# Stepwise swaps in an antibody Fv against a Streptomyces Mrr domain protein

The starting design was an antibody Fv modelled against a loop-rich surface of a Streptomyces restriction endonuclease type IV Mrr domain-containing protein. All structures and binding effects were computed rather than measured, and may be mistaken.

Target: MRARGGVIENPASSSKTMNALLRREGCTNVTVQGGHGDRGIDVSGLTSDGRRLVVQCKRFAPYLNITSPDMQKFVGAAKVLHSAEVALFVATCPFTSEALHIAAETGITVVHRGLLEQWSAGEPLEVLQ

Starting design: VH: QVQLQESGPGLVKPSETLSLTCTVSGFSVKNYNLHWVRQAPGKGLEWLGVINMFRDTKYNTPFTSRLTISVDTSKNQFSLKLSSVTAADTAVYYCARQDDNVLLHWGQGTLVTVSS VL: EIVLTQSPDFQSVTPKEKVTITCRASQSVGSRLHWYQQKPDQSPKLLIKHASTLESGIPSRFSGSGSGTDFTLTINSLEAEDAATYYCQQNGGDSPTFGQGTKLEIK

In silico complex, binder last:
Amino acid sequence: MRARGGVIENPASSSKTMNALLRREGCTNVTVQGGHGDRGIDVSGLTSDGRRLVVQCKRFAPYLNITSPDMQKFVGAAKVLHSAEVALFVATCPFTSEALHIAAETGITVVHRGLLEQWSAGEPLEVLQ
Amino acid sequence: QVQLQESGPGLVKPSETLSLTCTVSGFSVKNYNLHWVRQAPGKGLEWLGVINMFRDTKYNTPFTSRLTISVDTSKNQFSLKLSSVTAADTAVYYCARQDDNVLLHWGQGTLVTVSS
Amino acid sequence: EIVLTQSPDFQSVTPKEKVTITCRASQSVGSRLHWYQQKPDQSPKLLIKHASTLESGIPSRFSGSGSGTDFTLTINSLEAEDAATYYCQQNGGDSPTFGQGTKLEIK
Repeated sequence: MRARGGVIENPASSSKTMNALLRREGCTNVTVQGGHGDRGIDVSGLTSDGRRLVVQCKRFAPYLNITSPDMQKFVGAAKVLHSAEVALFVATCPFTSEALHIAAETGITVVHRGLLEQWSAGEPLEVLQ
Repeated sequence: QVQLQESGPGLVKPSETLSLTCTVSGFSVKNYNLHWVRQAPGKGLEWLGVINMFRDTKYNTPFTSRLTISVDTSKNQFSLKLSSVTAADTAVYYCARQDDNVLLHWGQGTLVTVSS
Repeated sequence: EIVLTQSPDFQSVTPKEKVTITCRASQSVGSRLHWYQQKPDQSPKLLIKHASTLESGIPSRFSGSGSGTDFTLTINSLEAEDAATYYCQQNGGDSPTFGQGTKLEIK
């Protein structure tokens, strides 16, 4: 990831980082979806205890926010299309309070910048345990 | 009830620092991305920069060496400082709050003239 | 930097007529293109967000369309109060940018 105020990261490099983190947590069948036609998710897999996992990664510029429409779209993809038991929304830009409320109400785990930094540094992500 | 109000000196001498404050009501500055935009007389809108909820800043490229945007949560204000000003910095300066990734709420603007 | 080029720079129009203003981006911005109206001595006012979503409280005679690089603001039946300068603005790149503006006057 680039420093504050940098350019948007290459989607493939973000998917590689997510793949590595998920495999470190013992996730299996980790599949990185291609750019187009991915049914609204970027990564799928299974947790170490066999729960269906999907991940959405958004690499918006730091001056943008994840909004309630962005989250609602992921809820539909995660819960309806993929029947995910664990659903992660990963972004380093801020989330609006409305987006966070939707995530809480629908069981989406928000992996915001602080949590992603801790997770990348070696802290386990509890929802995957 | 969301309101933003720019304040600061209307006249600044060349080479000095232009300093503006945006005082807000109806929301807390700590919870929003906050922008500065300016408009030279008779010209179009020019984006200057933003400070996000994490206090990350992004400045328009020509201003990166001269511009500072900051937040004072205790006063519910955010500020702009532009150093080493010239006549080219004469403009109406607007503060704005970002909603839904657009600039929805704007202050009324304040004219700053750079002149000897 | 993504440059937005508006057309026309200036247009004098008769009330009740349809007005079309275009905005072309130098690179794709997806749907991250927004339209503002600015009347003399006033702050900009958001009209259209996300290419085509009408902001609450804006008259339905305003509409927006397009995606990627080519965008259009339409005023379907011009009112006298619509005399203003119109700006497109993108936030799909590294930094937001504004178009140069389109000034509409009423004949």

Numbering runs sequentially along each chain. H: and L: mark the antibody's heavy and light chains, and target residues have no prefix.

The interface centred on Y63, which packed against H:V50, L:N91 and L:P96 and hydrogen-bonded to the backbones of L:N91 and L:G93. H:N33, H:N52, H:Q98 and H:N101 formed hydrogen bonds along the P62–N65 loop, and L:R32 rested on L64. Nearby, CDR-H2 covered P94 and made a salt bridge from H:D56 to the helix residue R113.

## Step 1

Predicted affinity fell with L:G93S + L:S95R, and the start remained the working design. In CDR-L3, the L:G93 backbone had bonded to Y63, which L:S95 only grazed. The variant could not be placed reliably. Losing glycine's flexibility or adding a bulky charge may have disturbed the loop.

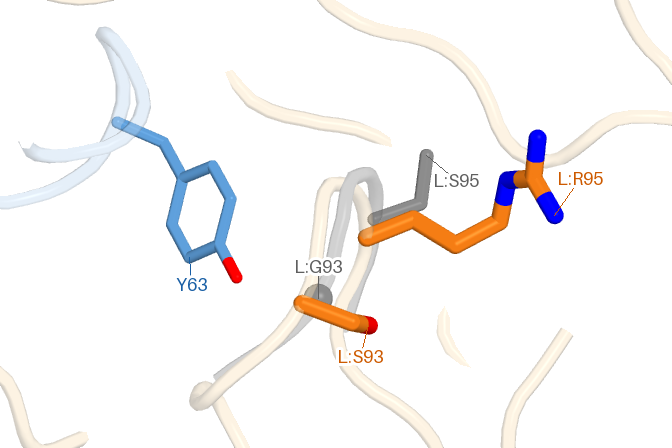
L:G93S + L:S95R near Y63, with old side chains gray, new ones orange and target residues blue. These views use one predicted model apiece and draw its polar contacts as dashes; the discussion ignores those that don't recur across predictions.

## Step 2

L:N91L + L:P96T was predicted to impair binding severely and was discarded. Both original residues had packed against Y63, with L:N91 also meeting L64. No dependable pose emerged, but replacing a polar amide and a rigid proline plausibly reshaped the CDR-L3 surface that cradled the tyrosine.

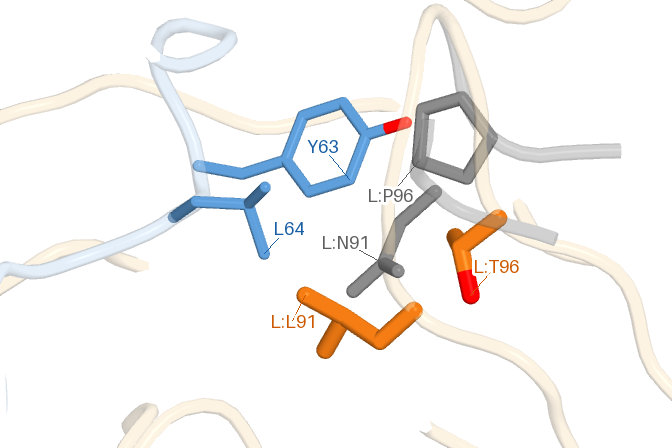
L:N91L + L:P96T beside Y63 and L64.

## Step 3

H:T57D underperformed in silico and was dropped. This CDR-H2 threonine had only brushed G5, and the variant's placement was uncertain, so the contacts did not explain the loss.

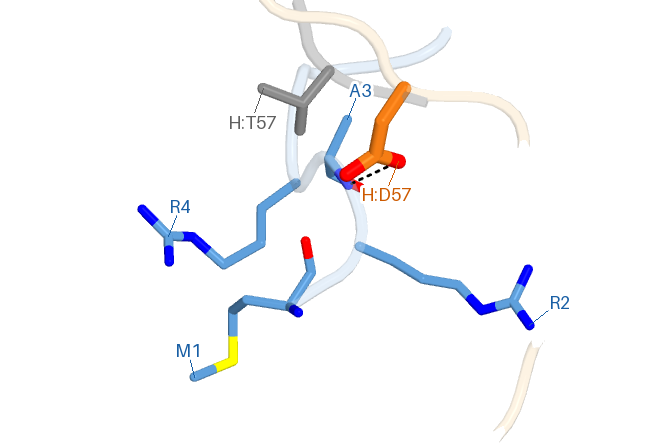
H:T57D with target residues M1 through R4.

## Step 4

L:G92V was predicted to be damaging, so glycine stayed. It had made only slight contact with Y63 but lay between the light-chain residues whose backbones bonded to it. A branched valine may have strained that turn, although no trustworthy pose was available to check this.

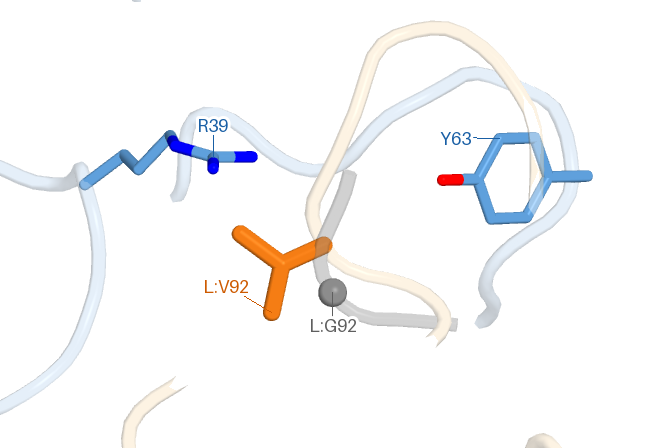
L:G92V near R39 and Y63.

## Step 5

With H:K58F, predicted affinity rose, and the variant became the working design. The CDR-H2 lysine had lacked a stable partner, whereas phenylalanine lay against P62. H:F54 also gained contact with C93, while H:V50 lost Y63. Covering the proline ring with a nonpolar side chain of suitable size probably helped.

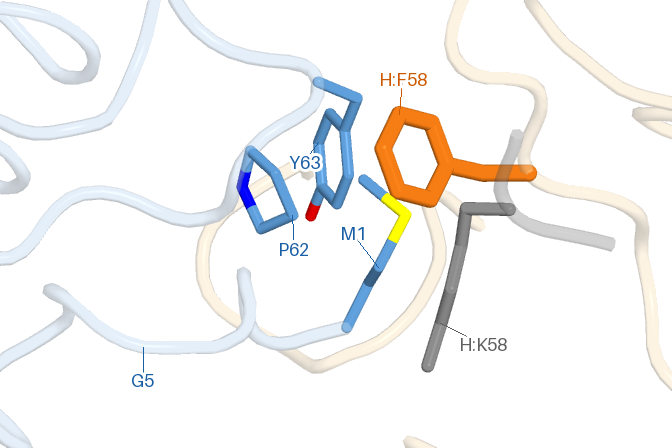
H:K58F with M1, G5, P62 and Y63.

## Step 6

Predicted affinity decreased sharply for H:N33K + L:D94E, which was rejected. H:N33 in CDR-H1 had hydrogen-bonded to N65 and the Y63 backbone, while L:D94 scarcely reached Y63. Lysine is longer than asparagine and cannot accept hydrogen bonds, so it may have broken this network. The pose was unresolved, however, and neither swap was tested alone.

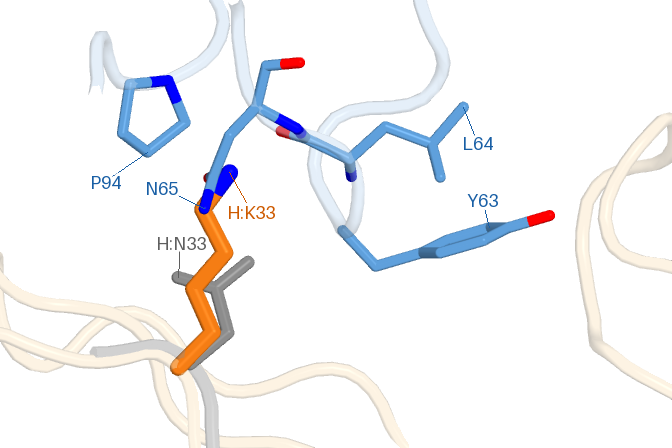
H:N33K laid onto the earlier design's pose, with Y63, L64, N65 and P94.

## Step 7

H:D56P was predicted to be highly damaging and was not kept. Aspartate had formed the salt bridge with R113. The variant had no reliable placement, but proline lacks the charge and restricts the backbone, and either effect could have undermined CDR-H2.

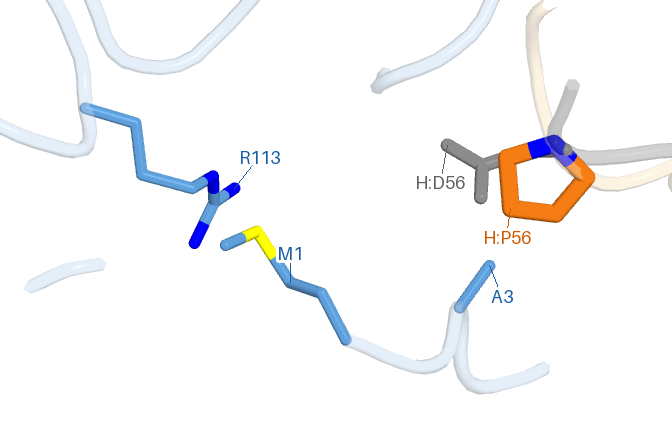
H:D56P with M1, A3 and R113.

## Step 8

H:F58W + L:S95N underperformed the working design in silico and was set aside. Tryptophan retained P62 and added V7, I8 and Y63, while H:V50 regained Y63. L:N95 skimmed Y63 as serine had. The broader contact did not account for the decline, a reminder that touching more residues need not mean a better fit.

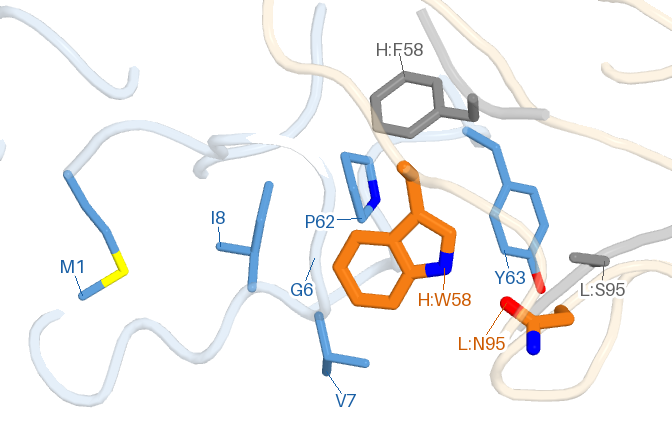
H:F58W + L:S95N with V7, I8, P62 and Y63.

## Step 9

H:V29I + H:R55E was predicted to improve binding, and both swaps were carried forward. Neither position, in CDR-H1 and CDR-H2 respectively, held a steady target contact before or after, although H:T57 now packed against R2. The effect was presumably indirect. Glutamate may have suited a surface bearing R2 and R113, or isoleucine may have supported its own loop better.

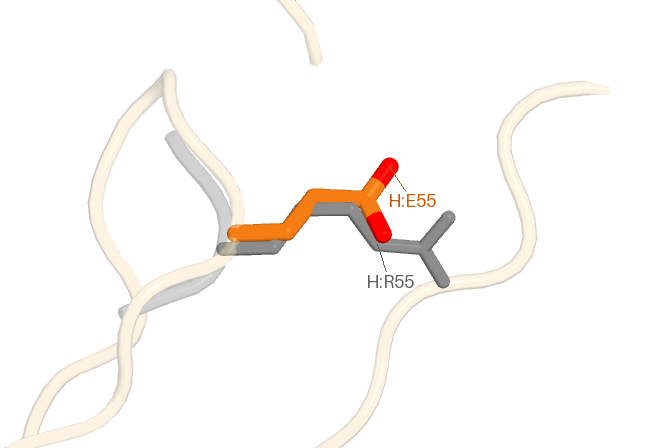
H:R55E, with no target residue close enough to be drawn.

## Step 10

After H:Y32L + H:M53V, predicted affinity decreased, leaving the working design unchanged. Neither H:Y32 nor its replacement engaged the target steadily, and valine met P94 as methionine had. H:V50 recovered Y63, but H:F54 lost C93 and H:T57 lost R2, suggesting an unfavorable shift in CDR-H2.

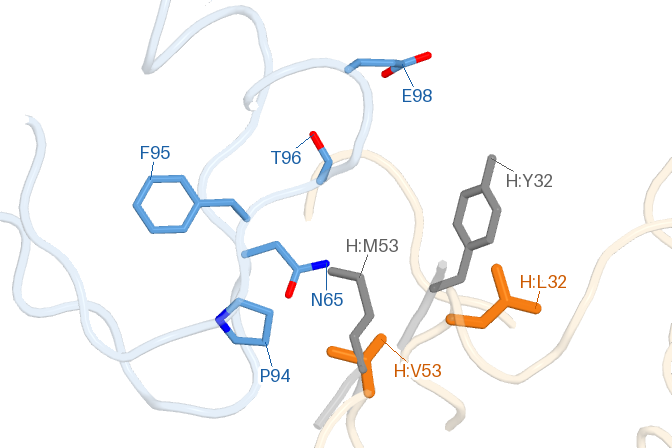
H:Y32L + H:M53V with N65, P94, F95, T96 and E98.

## Step 11

H:M53K + H:F58Y caused a steep fall in predicted affinity and was discarded. Lysine traded packing against P94 for a hydrogen bond to the F95 backbone, and tyrosine reached Y63 as well as P62. Meanwhile, H:N52 lost its bond to the P62 backbone, H:F54 left C93 and H:T57 left R2. The new contacts apparently could not compensate.

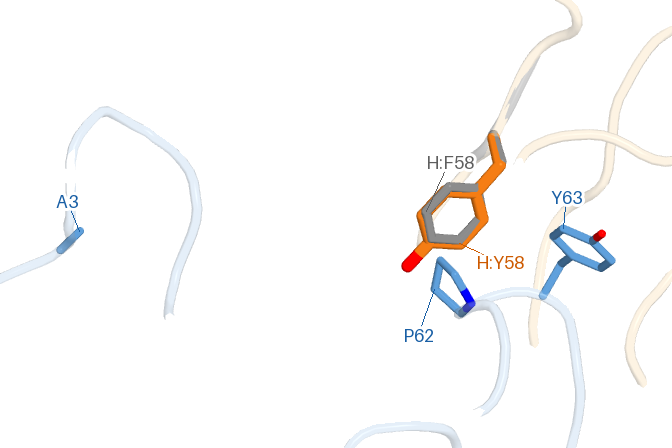
H:F58Y near A3, P62 and Y63.

## Step 12

L:R32N was predicted to impair binding greatly, so arginine was retained. This CDR-L1 residue had rested on L64, whereas asparagine found no lasting contact. The contact between H:T57 and R2 also disappeared. Arginine's long hydrocarbon stem can pack against leucine, and the short amide probably could not span the gap.

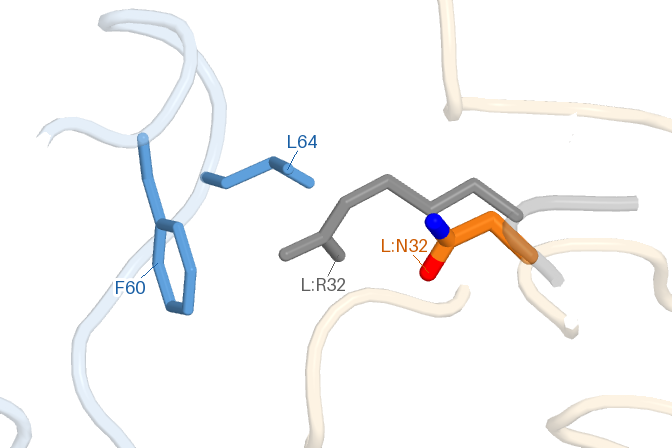
L:R32N beside F60 and L64.

## Step 13

Predicted affinity increased with H:F54L + H:F58L, giving a new working design. H:L54 kept P94 and R113 but released C93, while H:L58 packed against Y63 instead of P62. H:T57 lost R2. The smaller leucines may have fitted the surface more comfortably than the rings, although their individual contributions were not separated.

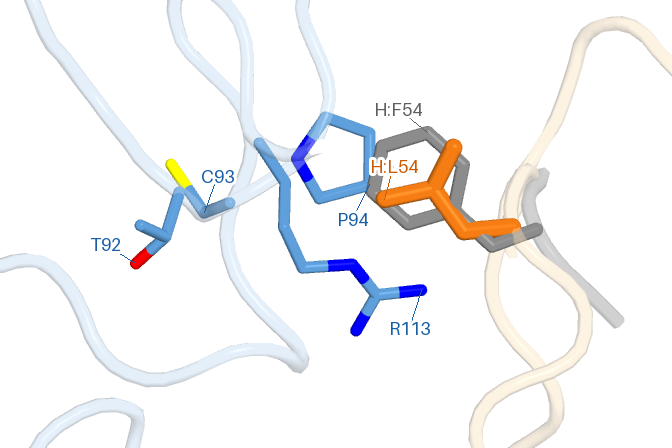
H:F54L with T92, C93, P94 and R113.

## Step 14

L:R32G + L:G92H was predicted to be damaging and was dropped. Glycine gave up arginine's contact with L64, and histidine remained at the margin of Y63. Added packing of H:V50 against Y63 and H:N101 against N65 did not offset the changes. As in step 12, uncovering L64 was a plausible cause, though losing L:G92 may also have mattered.

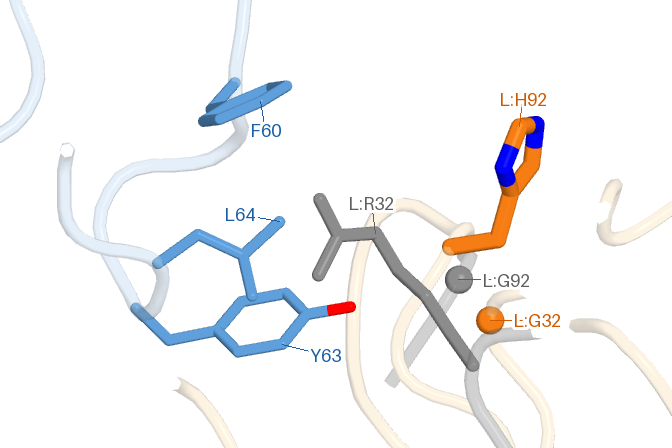
L:R32G + L:G92H with F60, Y63 and L64.

## Step 15

In silico, H:L54F + L:D94T underperformed, and neither swap was adopted. Phenylalanine regained C93 alongside P94 and R113, while threonine grazed V7 in addition to Y63. The result was consistent with a preference for H:L54, but the light-chain swap could equally have been responsible.

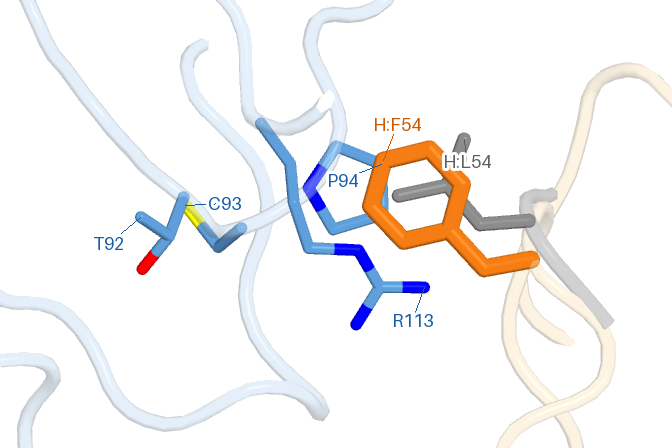
H:L54F with T92, C93, P94 and R113.

## Step 16

Predicted affinity fell steeply with H:T57F + H:N101L, and the working design stood. H:T57 had only brushed M1, whereas H:N101 in CDR-H3 had packed against L64 and bonded to the N65 backbone. Leucine's side chain cannot form hydrogen bonds, and phenylalanine may have crowded the target's N-terminus. Without a credible pose, both explanations remained conjecture.

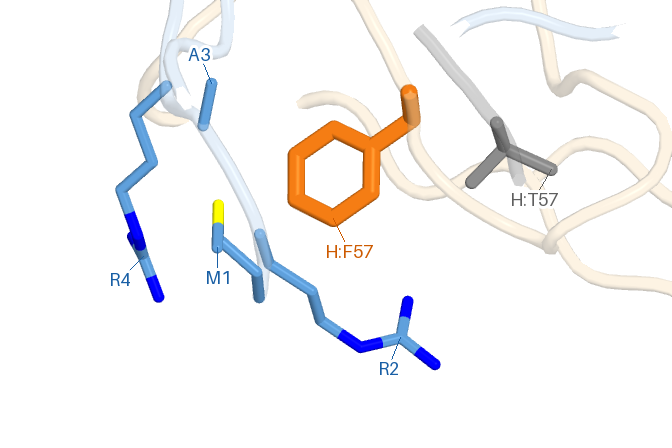
H:T57F with target residues M1 through R4.

## The resulting design

The best design came from step 13 and carried H:V29I + H:F54L + H:R55E + H:K58L, with the light chain unchanged. It far outperformed the start in silico, and its interface was predicted with moderate confidence.

Final design: VH: QVQLQESGPGLVKPSETLSLTCTVSGFSIKNYNLHWVRQAPGKGLEWLGVINMLEDTLYNTPFTSRLTISVDTSKNQFSLKLSSVTAADTAVYYCARQDDNVLLHWGQGTLVTVSS VL: EIVLTQSPDFQSVTPKEKVTITCRASQSVGSRLHWYQQKPDQSPKLLIKHASTLESGIPSRFSGSGSGTDFTLTINSLEAEDAATYYCQQNGGDSPTFGQGTKLEIK

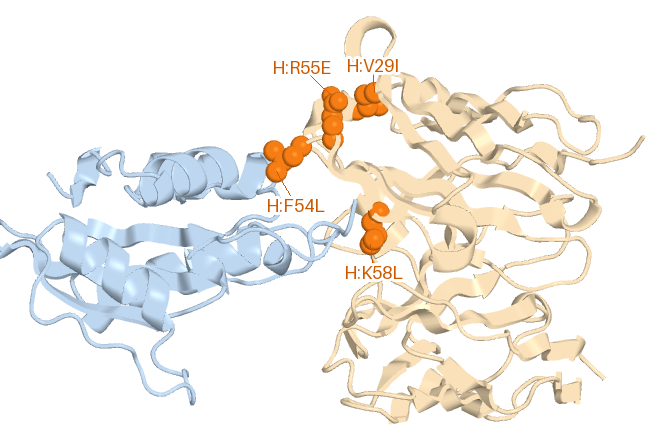
The whole final complex, with the target pale blue, the binder pale orange and side chains that differ from the start as orange spheres.

## What the predictions favored

The predictions favored a binder that enclosed Y63 and hydrogen-bonded along its loop. This called for amide side chains at H:N33, H:N52, H:Q98 and H:N101, the long reach of L:R32 to L64, and a CDR-L3 retaining L:N91, L:G92, L:G93 and L:P96. Several of these preferences rested on contacts or paired swaps alone.

In CDR-H2, the favored combination was nonpolar side chains of moderate size, with H:M53 and H:L54 against P94 and H:L58 against Y63, plus acidic H:D56 opposite R113. H:I29 and H:E55 were advantageous as a pair without steady target contact.

The predictions argued against shortening L:R32, putting proline in place of H:D56 or aspartate in place of H:T57, and replacing the CDR-L3 glycines or the hydrogen-bonding amides. They also gave no support to enlarging an already well-packed side chain merely to reach more of the target.